# Side-chain swaps in a nanobody against an SRPBCC family protein

The target is an SRPBCC family protein from Proteinivoraceae.

Target sequence: MPFVETDIIIKGDINEIYPIVKDMESYPKFMDSVKSIKVIERGENSTLTQWKTELKGKPFNWVEKDVFYDEDYKITYELTSGDLKKFEGQWTLTENPEGVKVHLTVDFEFGVPMIASLLNPIAKLIIKQNLDSMLTGIKGEVEK

Starting nanobody, numbered sequentially along the chain: EVQLVESGGGLVQAGGSLRLSCVASGISIKGHALAWYRQPPGNERDWVATILNKDTEYADSVKGRFTVSRDNAKNTLYLQMNSLEPEDTATYYCWDVDVDIWGQGTLVTVSS

Here is the predicted structure of the unmutated complex.
């Protein structure tokens, strides 16, 4: 099962950065691959969102459930429907001497085993590059 | 017309080295995900290596021996193959993932 993780260090106060990470509806403003995010439902500590993205000129759309663990600066996410069989993971923010580390993980799975065996190595790099770009976008938004 | 053309294959003794090239025409490869696959005689096509910008991934069987690289100015993808083994004998194909185009392949034969 493919697993991707990445992180970035953002200078600033964790209590100022975490709300920016949580505000996913704003991601299209500074993340090129994210075309739109629309909140479908809001729970007390969760959201259900429709994501429309484009990777390598191809659309990838899904509905995502995010659960917020604000006391831990942590967000878990998973797909409830979409173009992949599985796409889930977590955001974690931790304080370091150099700033705030934002750590993002994903486990993913294609719905067709033969496609998965041929494409997993390629998909890992494309997904990692997209996650790196998303974290860079958040850093740019915070540090401007 | 968009084409990928592999070259650099041939016959080499075990322990030897080869450098494969994949030249693109009709499109720029800059920013594209590019990969090498190989098809051993009588077998299915296997993944060898992938490059996206500066990030690379390798199949376990070639890690440490093969290096994938790109030269965007020459519109070319490379595969440096060192410490070749008879099990590396295959037709090698390049693939531009972004436009879903394959090359015609170049044969590498490693003799013991």
């Amino acid at each position: 099962m493919p697993f991707v993780e990445t992180d970035i260090i953002i200078k600033g106060d964790i209590n100022e950065i975490y709300p920016i990470v949580k505000d996913m509806e704003s991601y299209p403003k500074f993340m090129d691959s994210v075309k739109s995010i629309k909140v479908i439902e809001r729970g007390e500590n969760s959201t259900l969102t429709q994501w429309k993205t484009e990777l390598k000129g191809k659309p990838f759309n899904w509905v995502e459930k995010d659960v917020f663990y604000d006391e831990d600066y942590k967000i878990t996410y998973e797909l409830t429907s979409g173009d992949l069989k599985k796409f889930e993971g977590q955001w974690t923010l931790t304080e370091n001497p150099e700033g705030v580390k934002v750590h993002l993980t994903v486990d993913f799975e294609f719905g067709v085993p033969m496609i998965a065996s041929l494409l997993n190595p390629i998909a890992k790099l494309i997904i990692k590059q997209n996650l790196d770009s998303m974290l860079t976008g958040i850093k740019g938004e915070v540090e401007k | 017309e968009v084409q990928l053309v592999e070259s650099g294959g041939g016959l080499v003794q075990a322990g030897g080295s080869l450098r494969l090239s994949c030249v693109a025409s009709g499109i720029s490869i800059k920013g594209h995900a590019l990969a090498w696959y190989r098809q051993p005689p009588g077998n299915e096509r296997d993944w060898v290596a992938t490059i996206l910008n500066k990030d690379t991934e390798y199949a376990d069987s070639v890690k440490g021996r093969f290096t994938v690289s790109r030269d965007n100015a020459k519109n070319t993808l490379y595969l440096q193959m060192n410490s070749l083994e008879p099990e590396d004998t295959a037709t090698y194909y390049c693939w531009d993932v972004d436009v879903d185009i394959w090359g015609q392949g170049t044969l590498v034969t490693v003799s013991s």

All structures and binding effects described here are computed predictions, not laboratory measurements.

1. The first mutant swaps T to N at position 56 in the binder's CDR2, where threonine grazes the target's L125. It is predicted to bind worse, and the starting design is kept. The model cannot place it with confidence, and so slight an original contact does not explain the loss.

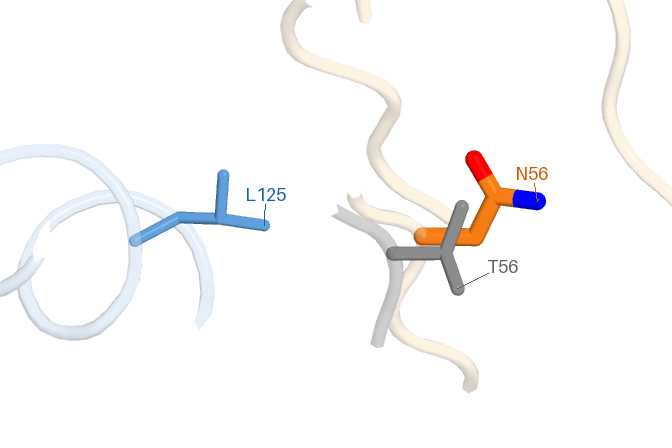
The T to N swap at binder position 56 near target L125, with the old side chain gray, the new one orange and target residues blue. Each close-up shows one of several predicted models, with close polar atoms joined by dashes; the description keeps to bonds found in a majority of the models.

2. Two CDR2 swaps come together, N to Q at position 53 and T to S at position 56. The old residues lightly touch target Q129 and L125, respectively. Predicted binding is far weaker, so both are dropped. No reliable complex emerges, and the effects of the two swaps cannot be separated.

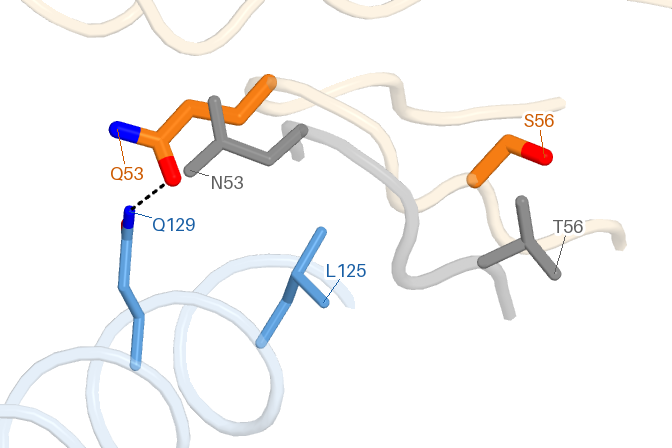
N to Q at position 53 and T to S at position 56, with target L125 and Q129.

3. This mutant combines G to D at position 31 in CDR1 with T to Y at position 50 in CDR2. G31 makes a backbone hydrogen bond to target K56, and T50 rests against target I122 and L125. The pair is predicted to impair binding severely and is discarded. Its placement is uncertain; tyrosine may be too large for the space against the target's helix, though the aspartate could also contribute.

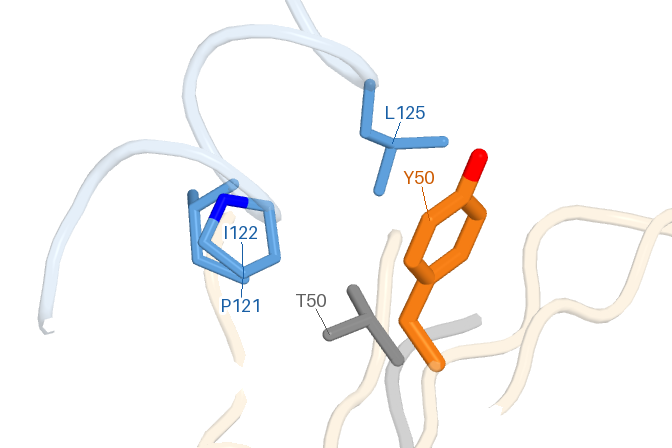
T to Y at position 50, with target P121, I122 and L125.

4. G to E at position 31 alone replaces the glycine whose backbone bonds to target K56. Predicted binding is about the same, and the starting design stays. The hydrogen bond survives, as suits a main-chain interaction, while the glutamate side chain finds no new partner.

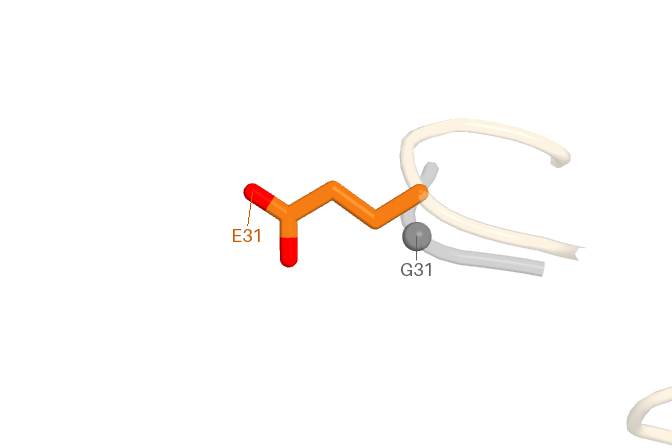
G to E at position 31, with no target residue near enough to draw.

5. The swaps are T to G at position 50 and D to Y at position 55, both in CDR2. T50 lies against target I122 and L125, while D55 sits near the similarly charged target D132. The mutant is predicted to bind better and becomes the best design so far. G50 only brushes L125, but Y55 lies against target K128 and Q129, and binder N53 gains a hydrogen bond to Q129. Trading charge repulsion for aromatic packing plausibly helps, although neither swap is tested alone.

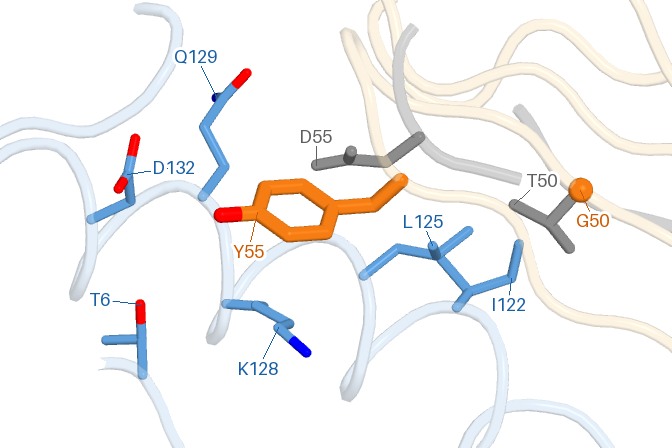
D to Y at position 55 and T to G at position 50, with target I122, L125, K128, Q129 and D132.

6. Y to F at position 55 accompanies D to N at position 98 in CDR3. Y55 contacts target K128 and Q129, and D98 lies against target K56 in a salt bridge. The model finds little change in binding, and neither swap is kept. F55 retains the ring's contacts and reaches target D132, whereas N98 hardly meets K56. Either both changes are tolerated or a gain offsets a loss.

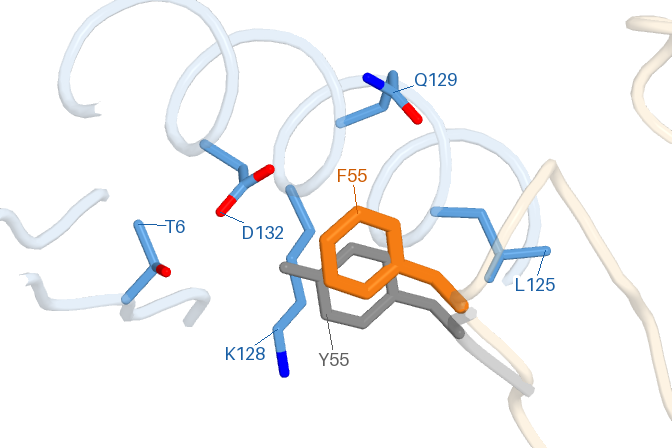
Y to F at position 55, with target L125, K128, Q129 and D132.

7. T to A at position 56 trims the binder threonine that skims target L125. This mutant is less likely to bind, by the model, and is set aside. Alanine makes the same faint contact, so the interface offers no explanation. Since every replacement tried here appears in a poorer mutant, threonine may support the shape of CDR2.

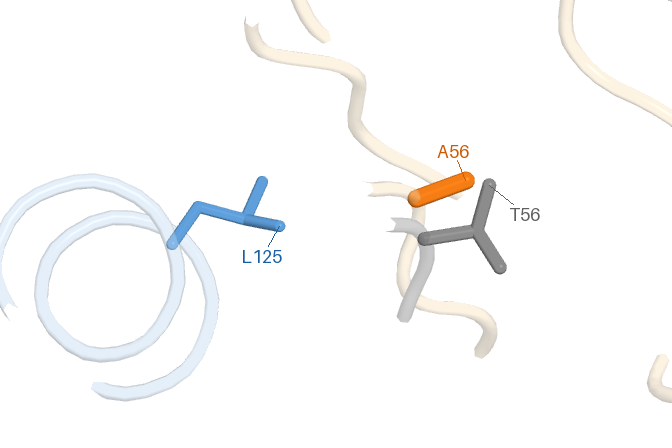
T to A at position 56, with target L125.

8. G to N at position 31 changes the CDR1 residue whose backbone bonds to target K56. The swap is predicted to improve binding and joins the best design so far. N31 makes the same hydrogen bond, which leaves the gain unexplained by its contacts. An effect on loop shape is possible, though glutamate brought no such benefit.

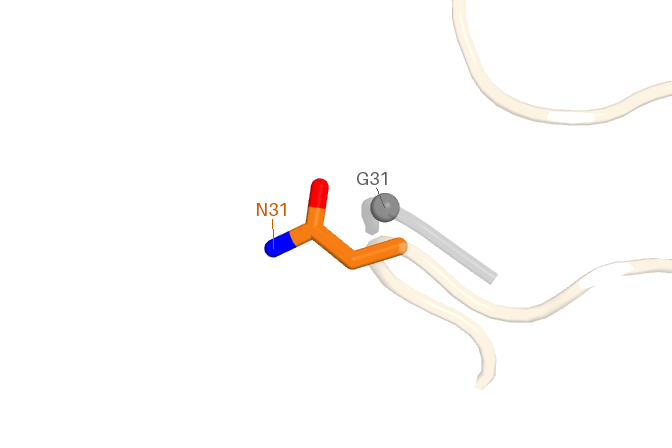
G to N at position 31, with no target residue within drawing range.

9. This mutant carries A to G at position 33 in CDR1 and G to Y at position 50. A33 lightly touches target K56 and I126, and G50 grazes target L125. Predicted binding is weaker, and the pair is dropped. The nanobody docks differently: Y50 lies against target I40 and V63 and hydrogen-bonds to target Q50, while G33 brushes target Q50 and K52. The ring may not fit the original site, but the alanine is lost at the same time.

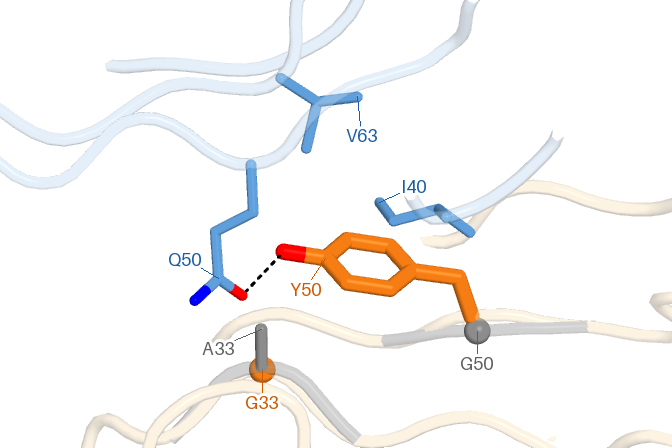
G to Y at position 50 and A to G at position 33, with the old binder laid onto the new pose beside target I40, Q50 and V63.

10. L to I at position 52 in CDR2 is paired with Y to K at position 55. L52 contacts target K56, L125, I126 and Q129; Y55 now covers target K128, Q129 and D132 and hydrogen-bonds to D132. The mutant is predicted to bind far worse and is not kept. The model settles on no dependable arrangement. Two well-connected side chains change at once, so either could be responsible.

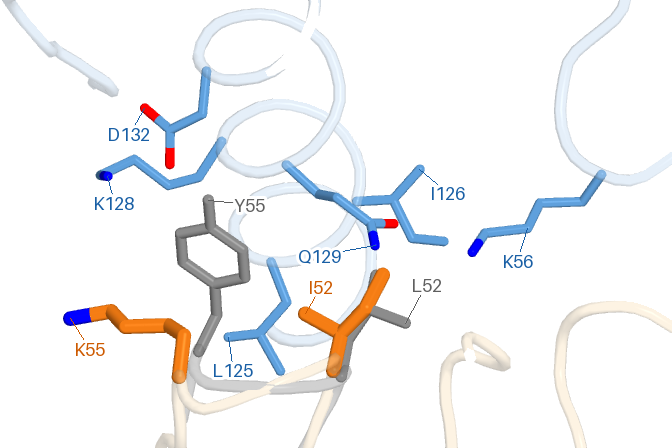
L to I at position 52 and Y to K at position 55, with target K56, L125, I126, K128, Q129 and D132.

11. The swaps are N to W at position 53 and Y to N at position 55. N53 hydrogen-bonds to target Q129, and Y55 spans target K128, Q129 and D132. Together they are predicted to impair binding, leaving the best design so far unchanged. W53 leans on Q129 without the hydrogen bond, while N55 hydrogen-bonds to all three of the tyrosine's partners. Those exposed polar bonds may not make up for the lost ring and the lost N53 bond.

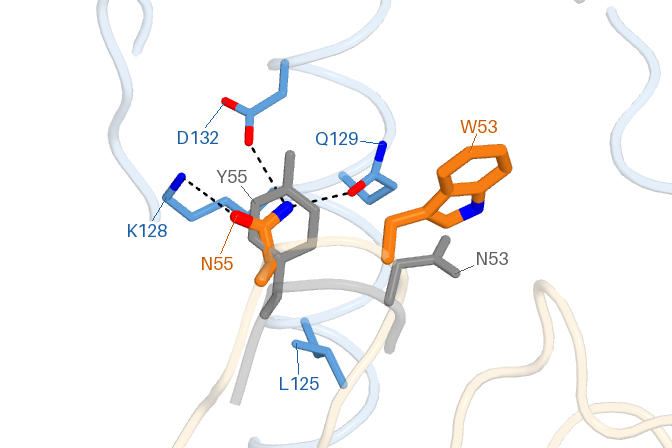
Y to N at position 55 and N to W at position 53, with target L125, K128, Q129 and D132.

12. A to Q at position 33 comes with E to D at position 57 in CDR2. A33 has only marginal contact with target K56 and I126, and E57 rests on target L125. Predicted binding is stronger, making this the best design so far. Q33 hydrogen-bonds to the backbone of target I122 and lies against I122 and L125, while D57 keeps the L125 contact. Glutamine's reach and amide group offer a likely reason, though its share is not isolated.

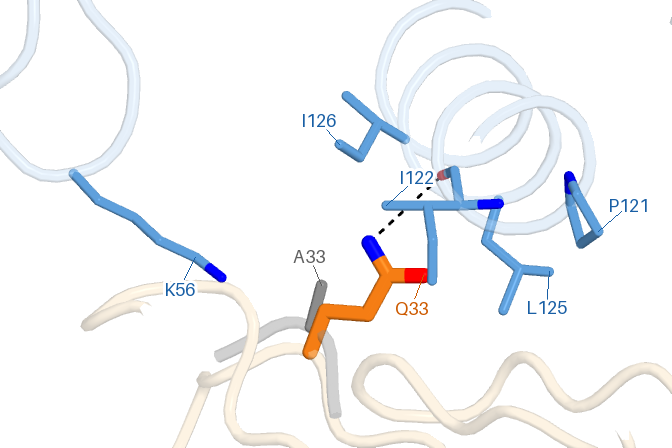
A to Q at position 33, with target K56, P121, I122, L125 and I126.

13. Q to K at position 33 is combined with V to I at position 97 in CDR3. Both old residues contact target I122, and Q33 also bonds to its backbone and touches target L125. The mutant is much less likely to bind, by the model, and is discarded. It has no trustworthy docked structure. A charge against this hydrophobic patch could be costly, as could crowding by isoleucine.

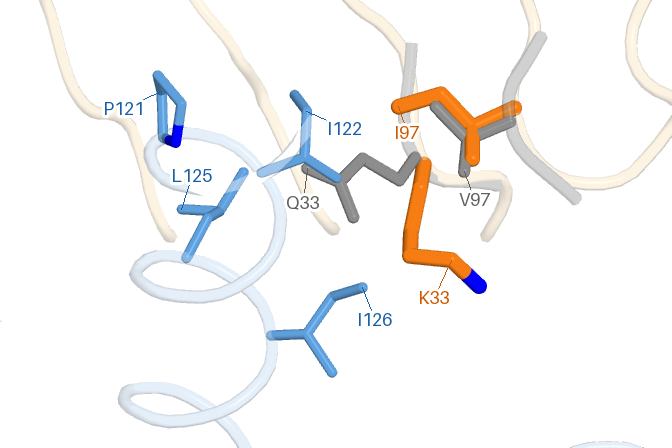
Q to K at position 33 and V to I at position 97, with target P121, I122, L125 and I126.

14. This mutant swaps L to F at position 52 and Y to D at position 55. L52 sits against target L125, I126 and Q129, and Y55 against target K128, Q129 and D132. It is predicted to bind far worse, so neither swap goes forward. Its position on the target is unresolved. Aspartate would restore the like charge beside D132, and phenylalanine may overfill the leucine's space.

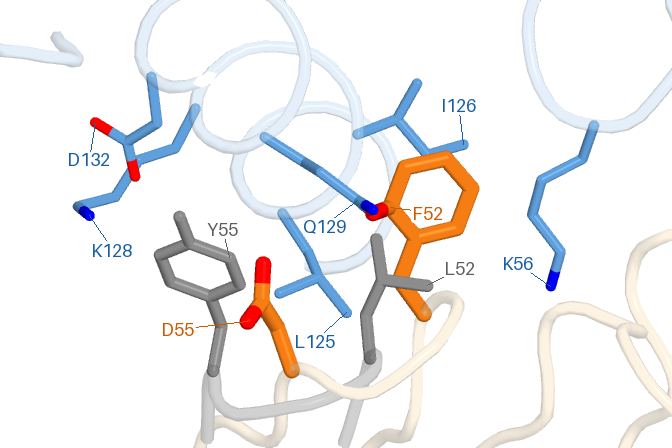
L to F at position 52 and Y to D at position 55, with target K56, L125, I126, K128, Q129 and D132.

15. D to T at position 98 replaces the binder's salt-bridge partner for target K56. Predicted binding weakens, and aspartate is retained. T98 scarcely reaches K56, and binder Q33 shifts its packing from target I122 and L125 to I126. The lost charge pair may matter, but mutant 6 gave it up without a net cost, so the threonine's shape or the shift of Q33 may also count.

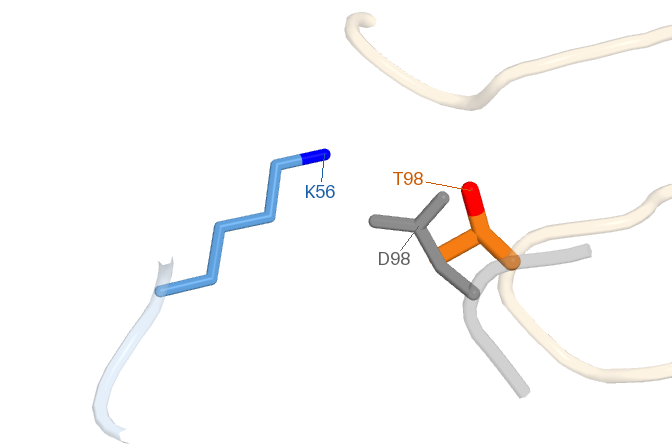
D to T at position 98, with target K56.

16. N to D at position 31 joins G to I at position 50. N31 makes the backbone bond to target K56, and G50 just touches target L125. The pair is predicted to impair binding greatly and is dropped. D31 keeps the bond and I50 presses against target I122 and L125. Binder Q33 and D57 both lose their packing on L125, while Q33 gains target I126 and binder Y55 gains L125. Isoleucine may displace its neighbours, though a cost from D31 cannot be excluded.

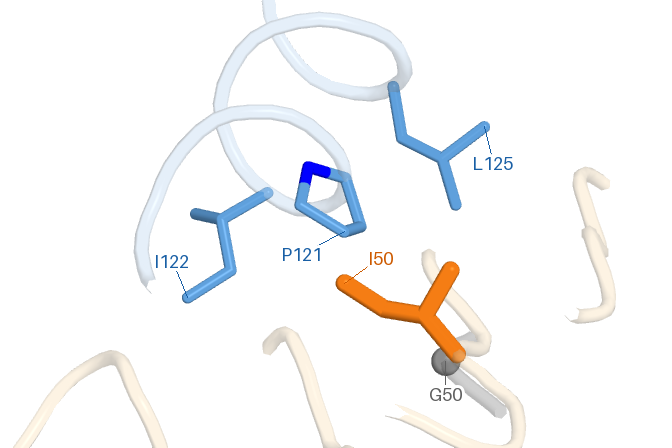
G to I at position 50, with target P121, I122 and L125.

17. Y to K at position 55 alone replaces the ring that covers target K128, Q129 and D132 and hydrogen-bonds to D132. Predicted binding is far weaker, and tyrosine stays. No convincing complex is found. Although lysine might pair with D132, it removes the aromatic surface and brings a positive charge near K128. This swap could by itself account for the outcome of mutant 10.

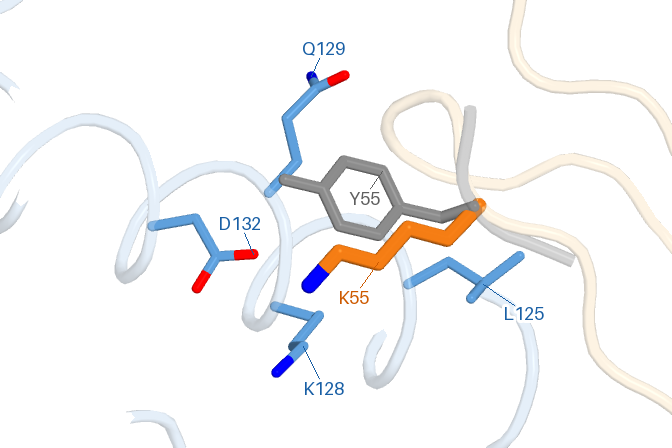
Y to K at position 55, with the mutant laid onto the earlier design's pose beside target L125, K128, Q129 and D132.

The best design overall is mutant 12, which carries N31, Q33, G50, Y55 and D57. Its interface is modelled with confidence, and it is predicted to bind far better than the starting nanobody.

Final sequence: EVQLVESGGGLVQAGGSLRLSCVASGISIKNHQLAWYRQPPGNERDWVAGILNKYTDYADSVKGRFTVSRDNAKNTLYLQMNSLEPEDTATYYCWDVDVDIWGQGTLVTVSS

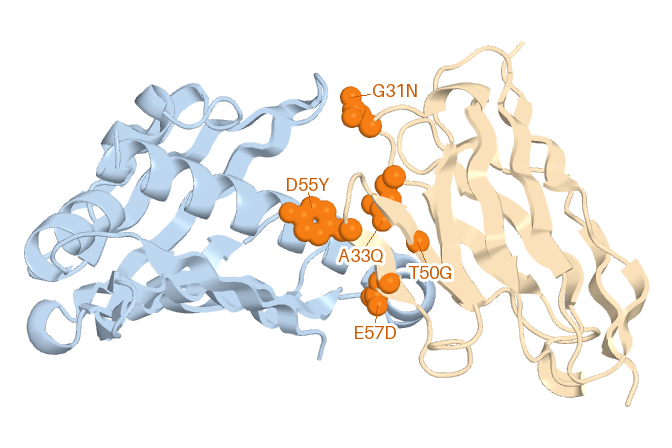
The final complex, with the target pale blue, the binder pale orange and side chains that differ from the start as orange spheres.

The predictions favor a binder that covers the target's helical surface from L118 to D132 and also reaches its loop residue K56. The hydrophobic part of that surface takes aromatic and aliphatic side chains: binder Y37 meets L118 and bonds to its backbone, W47 meets P121, W95 meets L119 and I122, V97 meets I122, and L52 meets L125 and I126. None of these is swapped alone, so their roles rest mainly on modelled contacts. Beside them, the favored combination is glutamine at binder position 33, bonding to the I122 backbone, with glycine at position 50 and D57 against target L125.

At the polar end, the predictions favor an aromatic ring at binder position 55 across target K128, Q129 and D132, with N53 bonding to Q129. Target K56 is held by binder D98 and by the backbone of position 31, where asparagine does best. They disfavor replacing binder T56, putting threonine at position 98 or putting lysine at position 55. On the less certain evidence of paired swaps, they also argue against aspartate at position 55, lysine at position 33 and bulky side chains at position 50.